Interviewer: A loop glutamate, reached by both antibody chains, marks this site on a TIGR04076 family protein from Candidatus Thorarchaeota.

The target is: MKGRVKITVIKTFSPEEVFGHEILRDGKPIQACSYEVGEEFIMDHHLNRPKEFCGQAWHDLYNTLMIYYYGGDYDYPEPGVTYQPCSDGIRPVIFKIEKMRE

The starting Fv is: VH: EVQLQQSGPELVKPGASVKISCKTSGYEVEDYITYWVKQSLGKSLEWIGGNLENLGYKTYKQFFKGKATLTVDKSSSTAYMELRSLTSEDSAVYYCARNIINSRRTLEFWGQGTSVTVSS VL: DIVMTQSQKFMSTSVGDRVSVTCKSSQNVNIYLAWYQQKPGQSPKALIYSADTRASGVPDHFTGSGSGTDFTLTISNVQSADLAEYFCQQGKNGSITFGGGTKLEIK

The two are predicted to dock like this:
Amino acid sequence: MKGRVKITVIKTFSPEEVFGHEILRDGKPIQACSYEVGEEFIMDHHLNRPKEFCGQAWHDLYNTLMIYYYGGDYDYPEPGVTYQPCSDGIRPVIFKIEKMRE
Amino acid sequence: EVQLQQSGPELVKPGASVKISCKTSGYEVEDYITYWVKQSLGKSLEWIGGNLENLGYKTYKQFFKGKATLTVDKSSSTAYMELRSLTSEDSAVYYCARNIINSRRTLEFWGQGTSVTVSS
Amino acid sequence: DIVMTQSQKFMSTSVGDRVSVTCKSSQNVNIYLAWYQQKPGQSPKALIYSADTRASGVPDHFTGSGSGTDFTLTISNVQSADLAEYFCQQGKNGSITFGGGTKLEIK
């Protein structure tokens, strides 16, 4: 029933990609999040956030991570796999969340 | 076990191109970013770029745009880097590498390196 | 680009000593900092990632510390096998950058 859960970064968006123009903070353009596409993170049996994984994104994904860890499944878009964004509406990141086969 | 095995040394003339192979085992090459790194004699390491085939994602350091082309052939489990218009400044050891899980851009697994020597 | 500076190019030590290799970044890189060991004629080997986390199979006499802009690799109880060059590397921004390296010599 319990099993580790893998998170993969599949897409990042700059504000220019979202809005068609720059968004400034303190006179400087906001940049896309620093994740690289293909980066992988694992929630192991200690249920800890990996140090380099964003705390806000961890919070955003947490319900799905716990559901998947304890044997739940959305069954959408397919068994054992789902996709969720972070809550950043200016420079969003899309994550793949999947149960690890044991 | 994860392994990256690179093609052998290259001795080439200025203006030529070279294509370095990086054959992988122990993982699906298309599912991970393959990074490429340059090390000139007596110098530090310099990142060239990375390629994640399954998502069509490629990234290059600005200097290497137009110099390097990164590809992957998943049927042979091999990543490639082609360097074009070679000059003496391109003489170096070139590495392929794969990232570590749970860390951003840390290179856990490295090929053995491919020496490229550009001479007239 | 974020510049990574290792101010000491060479350090000399004896077996059993404690040595600290330092690295400074031109911008805040948070904890996105790795350390590599490169022995003569070999490819680099990851020692530390996330500033203080040992990579798999790395002996516990290697310790990473620091955050933000100032980072240290500490090698306690130095062994002859630790003869190598050590590089720091930032992973915060899309472009990876490396320090210039510190060569450790064993007397």
């Amino acid at each position: 029933m319990k099993g580790r859960v893998k998170i993969t970064v599949i897409k990042t968006f700059s504000p220019e990609e979202v809005f068609g123009h720059e968004i400034l903070r303190d006179g400087k353009p906001i940049q896309a999040c620093s994740y690289e596409v293909g980066e992988e993170f694992i929630m192991d049996h200690h249920l800890n956030r990996p140090k380099e994984f964003c705390g806000q994104a961890w919070h955003d994904l947490y319900n799905t991570l716990m559901i998947y860890y304890y044997g739940g499944d959305y069954d959408y878009p397919e068994p054992g796999v789902t996709y969720q964004p972070c809550s950043d509406g200016i420079r969003p990141v899309i994550f793949k969340i999947e149960k690890m086969r044991e | 076990e994860v392994q990256l095995q690179q093609s052998g040394p290259e001795l080439v003339k200025p203006g030529a191109s070279v294509k370095i192979s990086c054959k992988t085992s122990g993982y699906e090459v298309e599912d991970y970013i393959t990074y490429w790194v340059k090390q000139s004699l007596g110098k530090s390491l310099e990142w060239i770029g990375g390629n994640l085939e399954n998502l069509g994602y490629k990234t290059y350091k600005q200097f290497f745009k137009g110099k390097a082309t990164l590809t992957v052939d998943k049927s042979s489990s091999t990543a490639y880097m082609e360097l074009r218009s070679l000059t003496s400044e391109d003489s170096a050891v070139y590495y392929c590498a794969r990232n570590i899980i749970n860390s951003r851009r840390t290179l856990e697994f490295w090929g053995q390196g491919t020496s490229v020597t550009v001479s007239s | 680009d974020i510049v990574m500076t290792q101010s000491q190019k060479f350090m000399s030590t004896s077996v059993g000593d404690r040595v600290s290799v330092t690295c400074k970044s031109s911008q805040n890189v948070n904890i996105y900092l790795a350390w590599y060991q490169q022995k003569p004629g070999q490819s680099p080997k990851a020692l530390i990632y996330s500033a203080d986390t040992r990579a798999s199979g790395v002996p516990d006499h290697f310790t990473g510390s620091g955050s933000g802009t100032d980072f240290t690799l500490t090698i306690s109880n130095v062994q002859s096998a630790d003869l190598a060059e050590y590089f720091c590397q930032q992973g915060k921004n899309g472009s990876i950058t490396f320090g210039g390296g510190t060569k450790l010599e064993i007397k």

How should I read what follows?

Designer: Every structure and binding outcome here is predicted, and none is measured. Numbering is sequential along each chain. Binder residues carry VH or VL; unlabelled ones, like that glutamate, Glu52, are the target's. The baseline is the best design so far.

Interviewer: Take aspartate in place of VH Tyr35, which hydrogen-bonds to Glu36, with valine in place of VH Arg104, which contacts Ser34, Tyr35, Glu39 and Glu52. Does affinity improve?

Designer: No, predicted affinity drops sharply, and no reliable pose emerges. Losing a positive charge while adding a negative one probably suits this acidic patch badly.

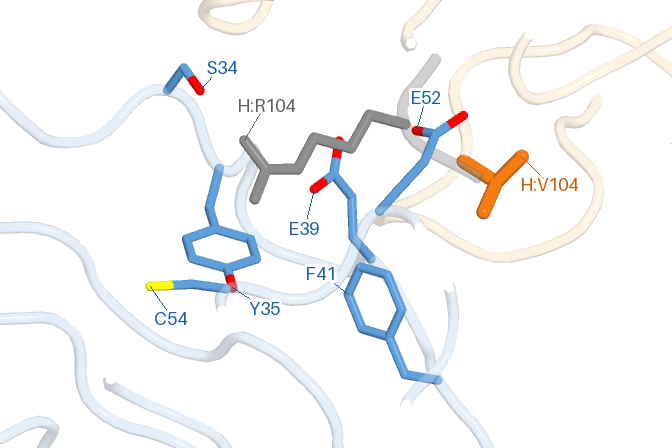
Valine in place of VH Arg104, overlaid on the earlier pose near Tyr35, Glu39 and Glu52, with the old side chain gray, the new orange and target residues blue. In every panel, a dashed line is a polar contact in that particular model; some don't hold up in repeat predictions, and the text doesn't count them.

Interviewer: Next comes aspartate in place of VH Arg104, with lysine in place of VH Arg105, which bonds to the Ser34 backbone and pairs with Glu36. Better, worse or tie?

Designer: Far worse in the prediction, with no dependable pose. Aspartate may repel Glu39 and Glu52, though the replacements aren't separated here.

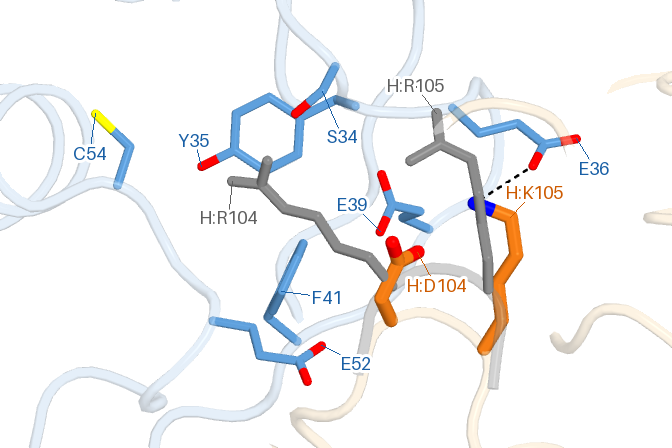
Aspartate in place of VH Arg104 and lysine in place of VH Arg105, near Glu36, Glu39 and Glu52.

Interviewer: With only isoleucine in place of VH Arg104, the residue lying against Tyr35, is binding stronger or weaker?

Designer: Neither; predicted binding is comparable, so the baseline stays. Isoleucine rests against Tyr35 and Phe41 and keeps the backbone hydrogen bond to Glu52. Hydrophobic contact apparently offsets the lost polar bonds.

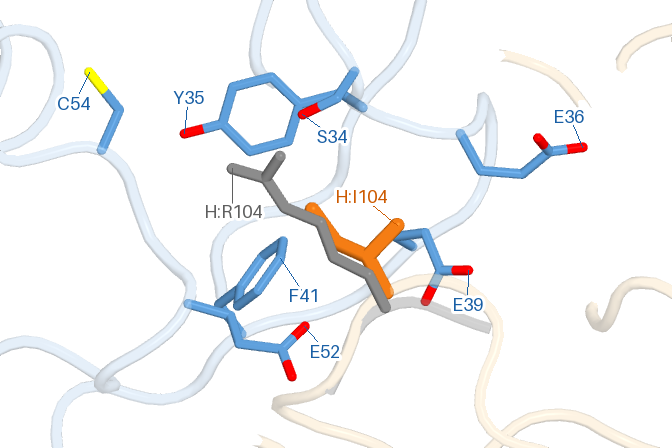
Isoleucine in place of VH Arg104, near Tyr35, Phe41 and Glu52.

Interviewer: VL Ile31 leans on Lys51. Does aspartate in its place bind less well?

Designer: Yes, far less well by prediction, and the pose is uncertain. Aspartate might seem to suit a lysine, but it probably sacrifices nonpolar contact and brings negative charge near Glu52.

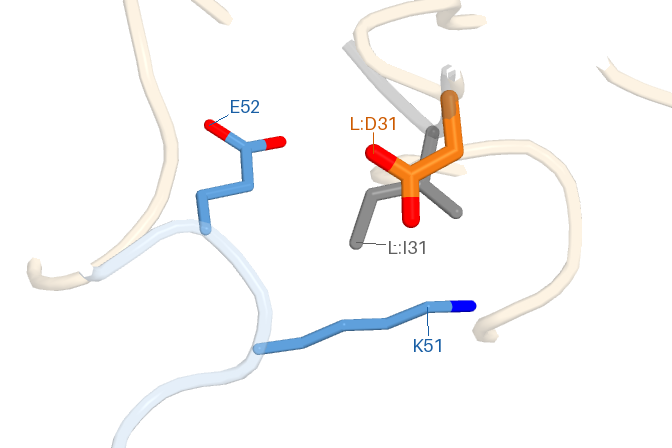
Aspartate in place of VL Ile31, beside Lys51 and Glu52.

Interviewer: Does phenylalanine in place of VH Leu55, which touches Ile10 and Val37, improve affinity?

Designer: No, modelled affinity drops. The ring reaches Thr8 and Ile10 but leaves Val37, while VH Ile33 and VH Tyr35 lose packing against Glu36. Its bulk may shift the fit.

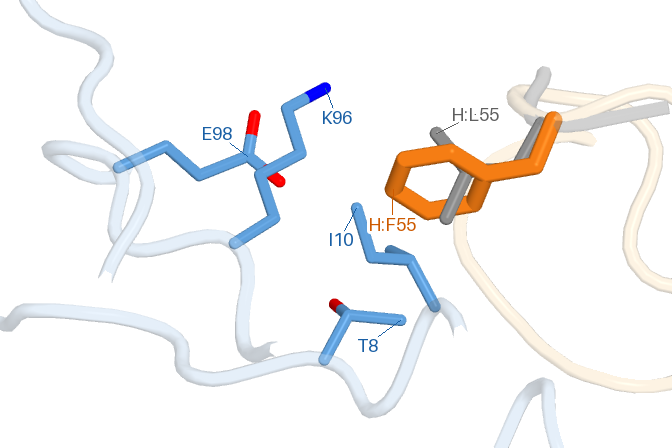
Phenylalanine in place of VH Leu55 near Thr8 and Ile10, with the old binder overlaid on the new pose.

Interviewer: Serine in place of VH Arg105 and glutamine in place of VL Asp52 alter the salt-bridge partners of Glu36 and Lys51, respectively. How do you tag that mutant?

Designer: Predicted far worse, without a trustworthy pose. Neutral side chains cannot form those salt bridges, and either loss could be responsible.

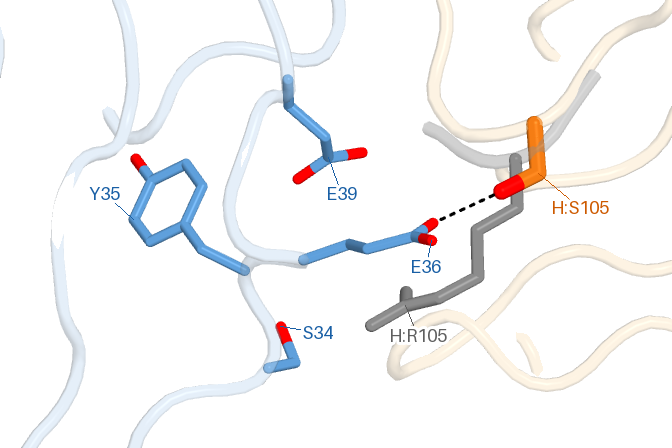
Serine in place of VH Arg105, near Ser34, Glu36 and Glu39.

Interviewer: Consider asparagine in place of VH Ser103 and isoleucine in place of VL Ser50. Both serines hydrogen-bond to Glu52. Stronger or weaker?

Designer: Much weaker, as computed, with no settled pose. Larger side chains may crowd the glutamate, and isoleucine has no hydroxyl to offer it.

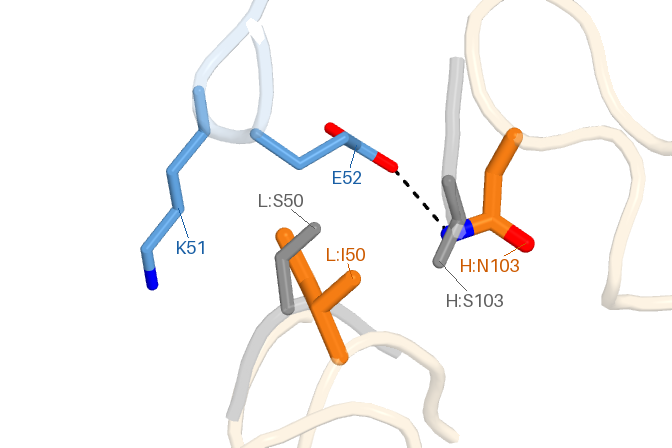
Asparagine in place of VH Ser103 and isoleucine in place of VL Ser50, near Lys51 and Glu52.

Interviewer: Now glycine in place of VH Ile33, which covers Glu36 and Gly38, plus tyrosine in place of VH Arg104, beside Tyr35. Does it bind less well?

Designer: Yes, predicted binding is far poorer, and the placement is unreliable. Glycine may leave a gap, or the rigid ring may fit badly.

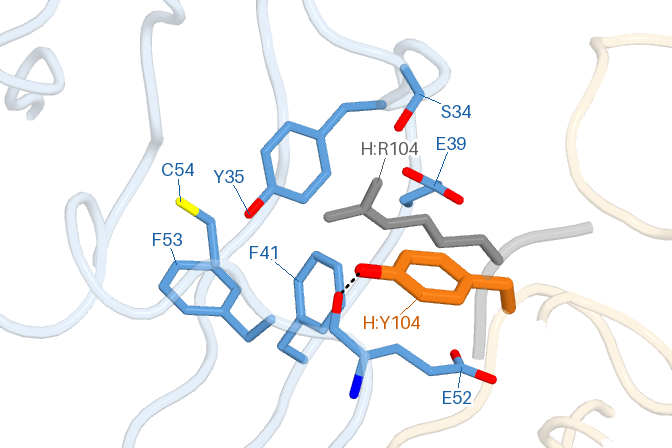
Tyrosine in place of VH Arg104, near Tyr35, Phe41 and Glu52.

Interviewer: Does valine alone in place of VH Arg104, with its bonds to Ser34, Tyr35 and Glu52, improve affinity?

Designer: No, predicted affinity falls, and the pose is doubtful. Valine is one carbon smaller than isoleucine, perhaps too small to compensate through packing.

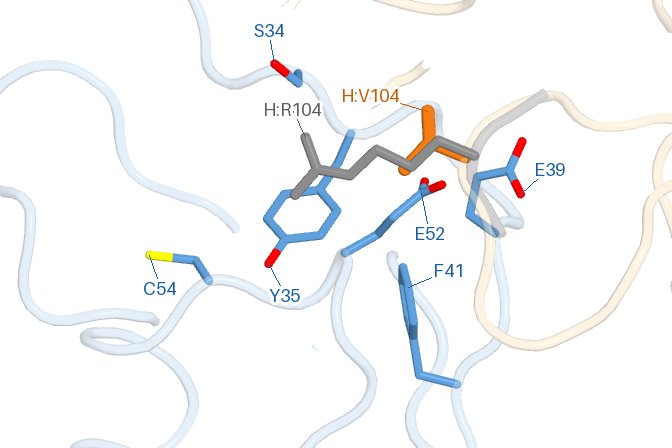
Valine in place of VH Arg104, near Tyr35, Phe41 and Glu52.

Interviewer: Tag this one: aspartate in place of VH Tyr57, which lies over Glu36 and Val37, and arginine in place of VL Ser50, which touches Lys51 and Glu52.

Designer: Far worse, the prediction says, with no credible pose. Each replacement could meet a like charge, aspartate at Glu36 and arginine at Lys51.

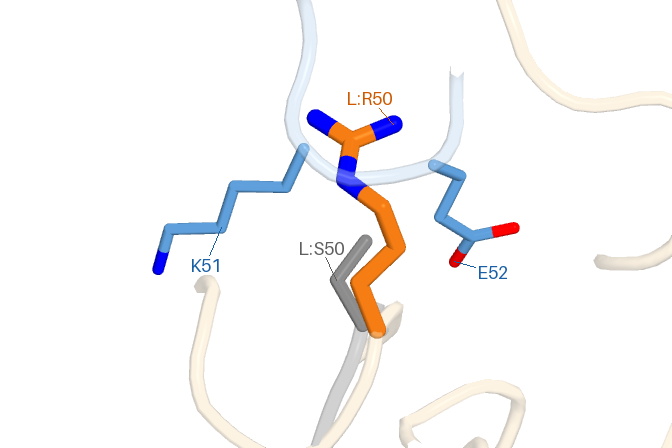
Arginine in place of VL Ser50, overlaid on the earlier pose beside Lys51 and Glu52.

Interviewer: What about histidine in place of VH Tyr32, which rests on Glu40, and methionine in place of VL Tyr32, which rests on Glu52? Stronger or weaker?

Designer: Predicted stronger, so this becomes the baseline. Histidine hydrogen-bonds to Glu40, methionine keeps contact with Glu52, and VH Tyr57 gains a hydrogen bond to Glu36. The added bonds may help, but neither replacement earns individual credit.

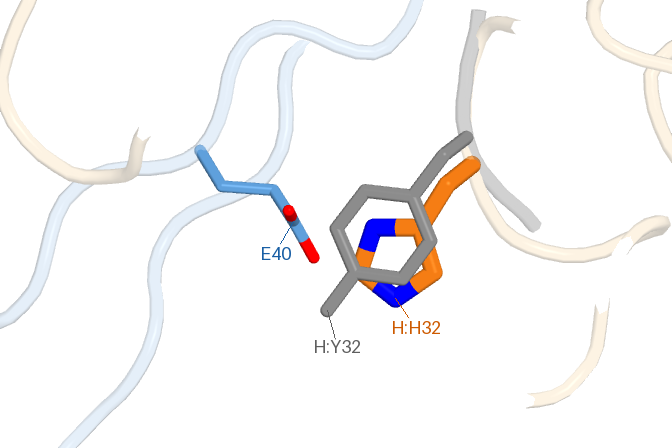
Histidine in place of VH Tyr32, beside Glu40.

Interviewer: VH Arg105 now pairs with both Glu36 and Glu39, besides bonding to Ser34. Does threonine in its place bind less well?

Designer: Yes, much less well in the model, which finds no convincing pose. A short, neutral side chain presumably cannot serve those glutamates.

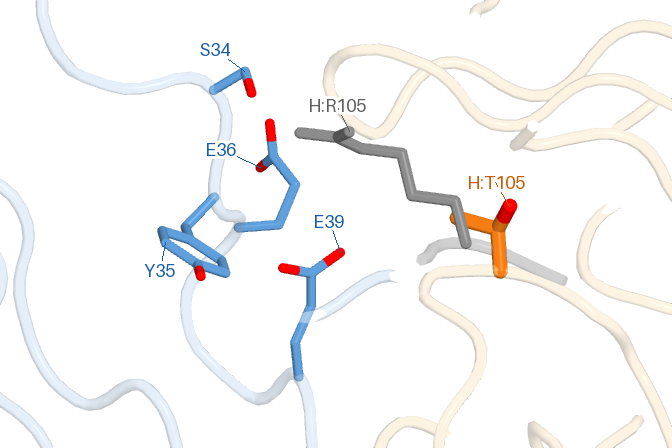
Threonine in place of VH Arg105, near Ser34, Glu36 and Glu39.

Interviewer: Does leucine in place of VH Ile33, against Glu36 and Gly38, improve affinity?

Designer: Yes, predicted affinity improves, and we carry it forward. Leucine touches only Glu36. VH Arg98 gains a salt bridge to Glu40 as VH His32 loses its bond there, and VH Arg105 trades its Glu39 salt bridge for a backbone hydrogen bond. These exchanges don't clearly explain the gain.

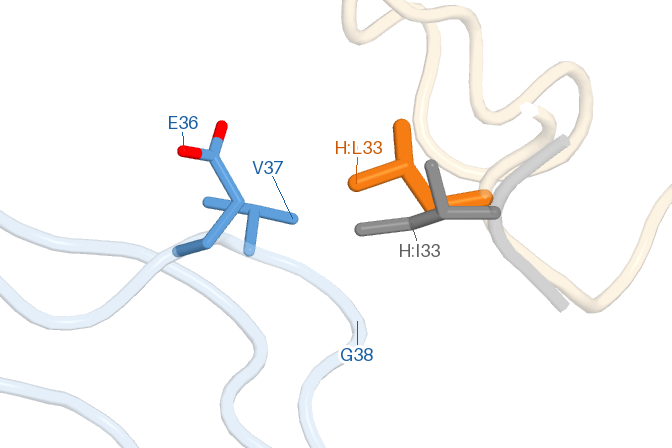
Leucine in place of VH Ile33, near Glu36, Val37 and Gly38.

Interviewer: Next, leucine in place of VH Asn99, which grazes Gly38, Glu39 and Glu40, and valine in place of VH Ile101, which sits on Glu40 and Ile42. Better, worse or tie?

Designer: Better by prediction, making this the baseline. Leucine only brushes Glu39, valine adds Phe41 to its contacts, and VH His32 regains its Glu40 bond. The loop may sit more snugly on the target strand, through either replacement or both.

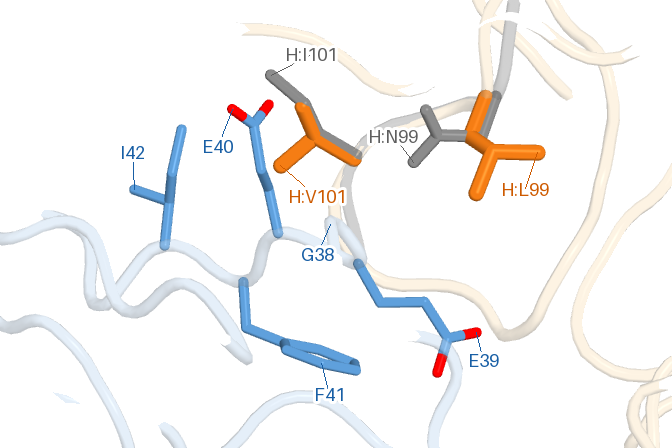
Leucine in place of VH Asn99 and valine in place of VH Ile101, along Gly38 to Ile42.

Interviewer: Suppose isoleucine in place of VH Arg104, now paired with Glu39, and lysine in place of VH Arg105, paired with Glu36. Stronger or weaker?

Designer: Neither; computed binding is about equal, and the baseline stands. Both salt bridges go, but isoleucine contacts Ser34, Tyr35, Glu39 and Glu52, and the hydrogen bonds involving backbone at Ser34, Glu39 and Glu52 survive. Those, with lysine's charge, may suffice.

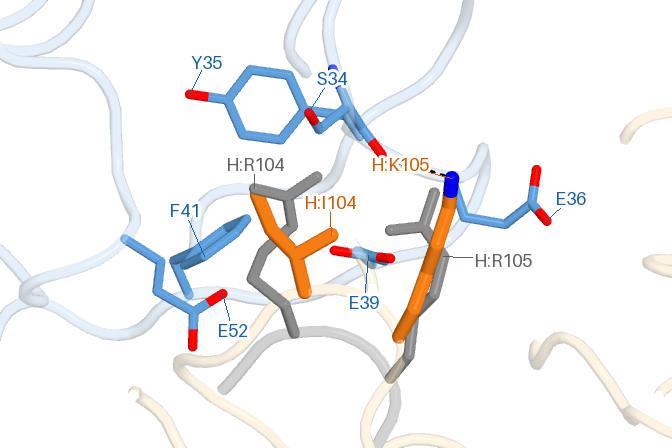
Isoleucine in place of VH Arg104 and lysine in place of VH Arg105, near Ser34, Glu36, Glu39 and Glu52.

Interviewer: Take proline in place of VH Arg104, whose backbone bonds to Glu52, and leucine in place of VL Met32, now only skimming Glu52. Does it bind less well?

Designer: Yes, predicted binding is far weaker. Both new residues touch Glu52, but the backbone bond disappears, as does the bond from VH Ser103. Proline's lack of an amide hydrogen is a plausible cause, though untested alone.

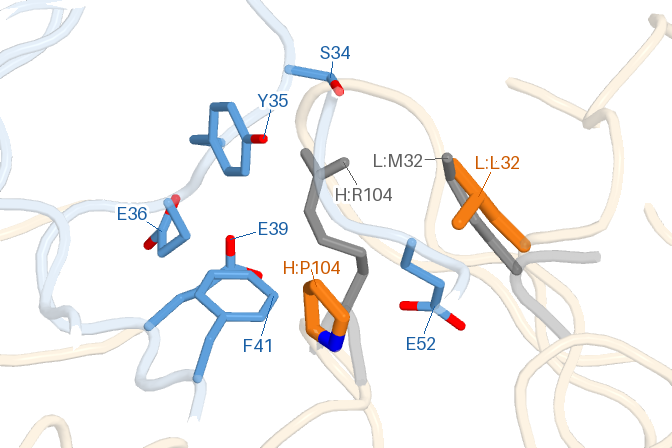
Proline in place of VH Arg104 and leucine in place of VL Met32, near Glu39, Phe41 and Glu52.

Interviewer: Which design comes out best overall?

Designer: The one carrying VH His32, VH Leu33, VH Leu99, VH Val101 and VL Met32. It is predicted to bind far better than the start, with a confidently modelled interface.

Its sequence is: VH: EVQLQQSGPELVKPGASVKISCKTSGYEVEDHLTYWVKQSLGKSLEWIGGNLENLGYKTYKQFFKGKATLTVDKSSSTAYMELRSLTSEDSAVYYCARLIVNSRRTLEFWGQGTSVTVSS VL: DIVMTQSQKFMSTSVGDRVSVTCKSSQNVNIMLAWYQQKPGQSPKALIYSADTRASGVPDHFTGSGSGTDFTLTISNVQSADLAEYFCQQGKNGSITFGGGTKLEIK

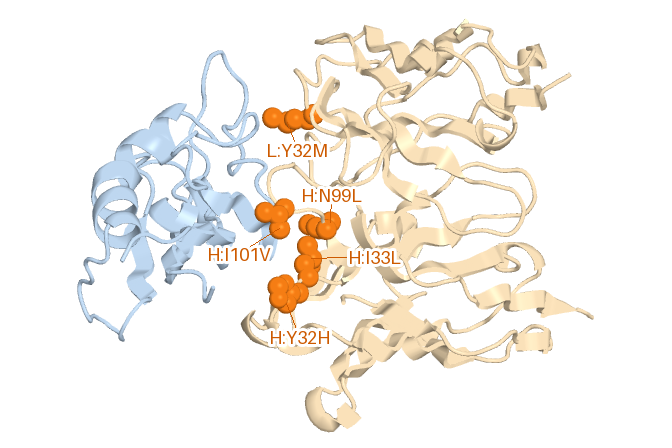
The final complex, with the target pale blue, the binder pale orange and side chains that differ from the start as orange spheres.

Interviewer: So what does this target want?

Designer: The predictions favor hydrogen-bond donors around Glu52: the serines at VH 103 and VL 50, and the backbone at VH 104. That position takes arginine or isoleucine, while VH 105 wants a long, positive side chain facing Glu36. VH Asn102 bonds to the strand backbone at Glu40 and Ile42, VH His32 and VH Arg98 meet Glu40, and VL Asp52 pairs with Lys51. Aliphatic side chains suit VH 33, VH 55, VH 101 and VL 31.

The predictions disfavor valine at VH 104, threonine at VH 105, phenylalanine at VH 55 and aspartate at VL 31. On the less certain evidence of paired replacements, also avoid proline at VH 104, bulkier substitutes for those serines and new acidic residues facing the glutamates.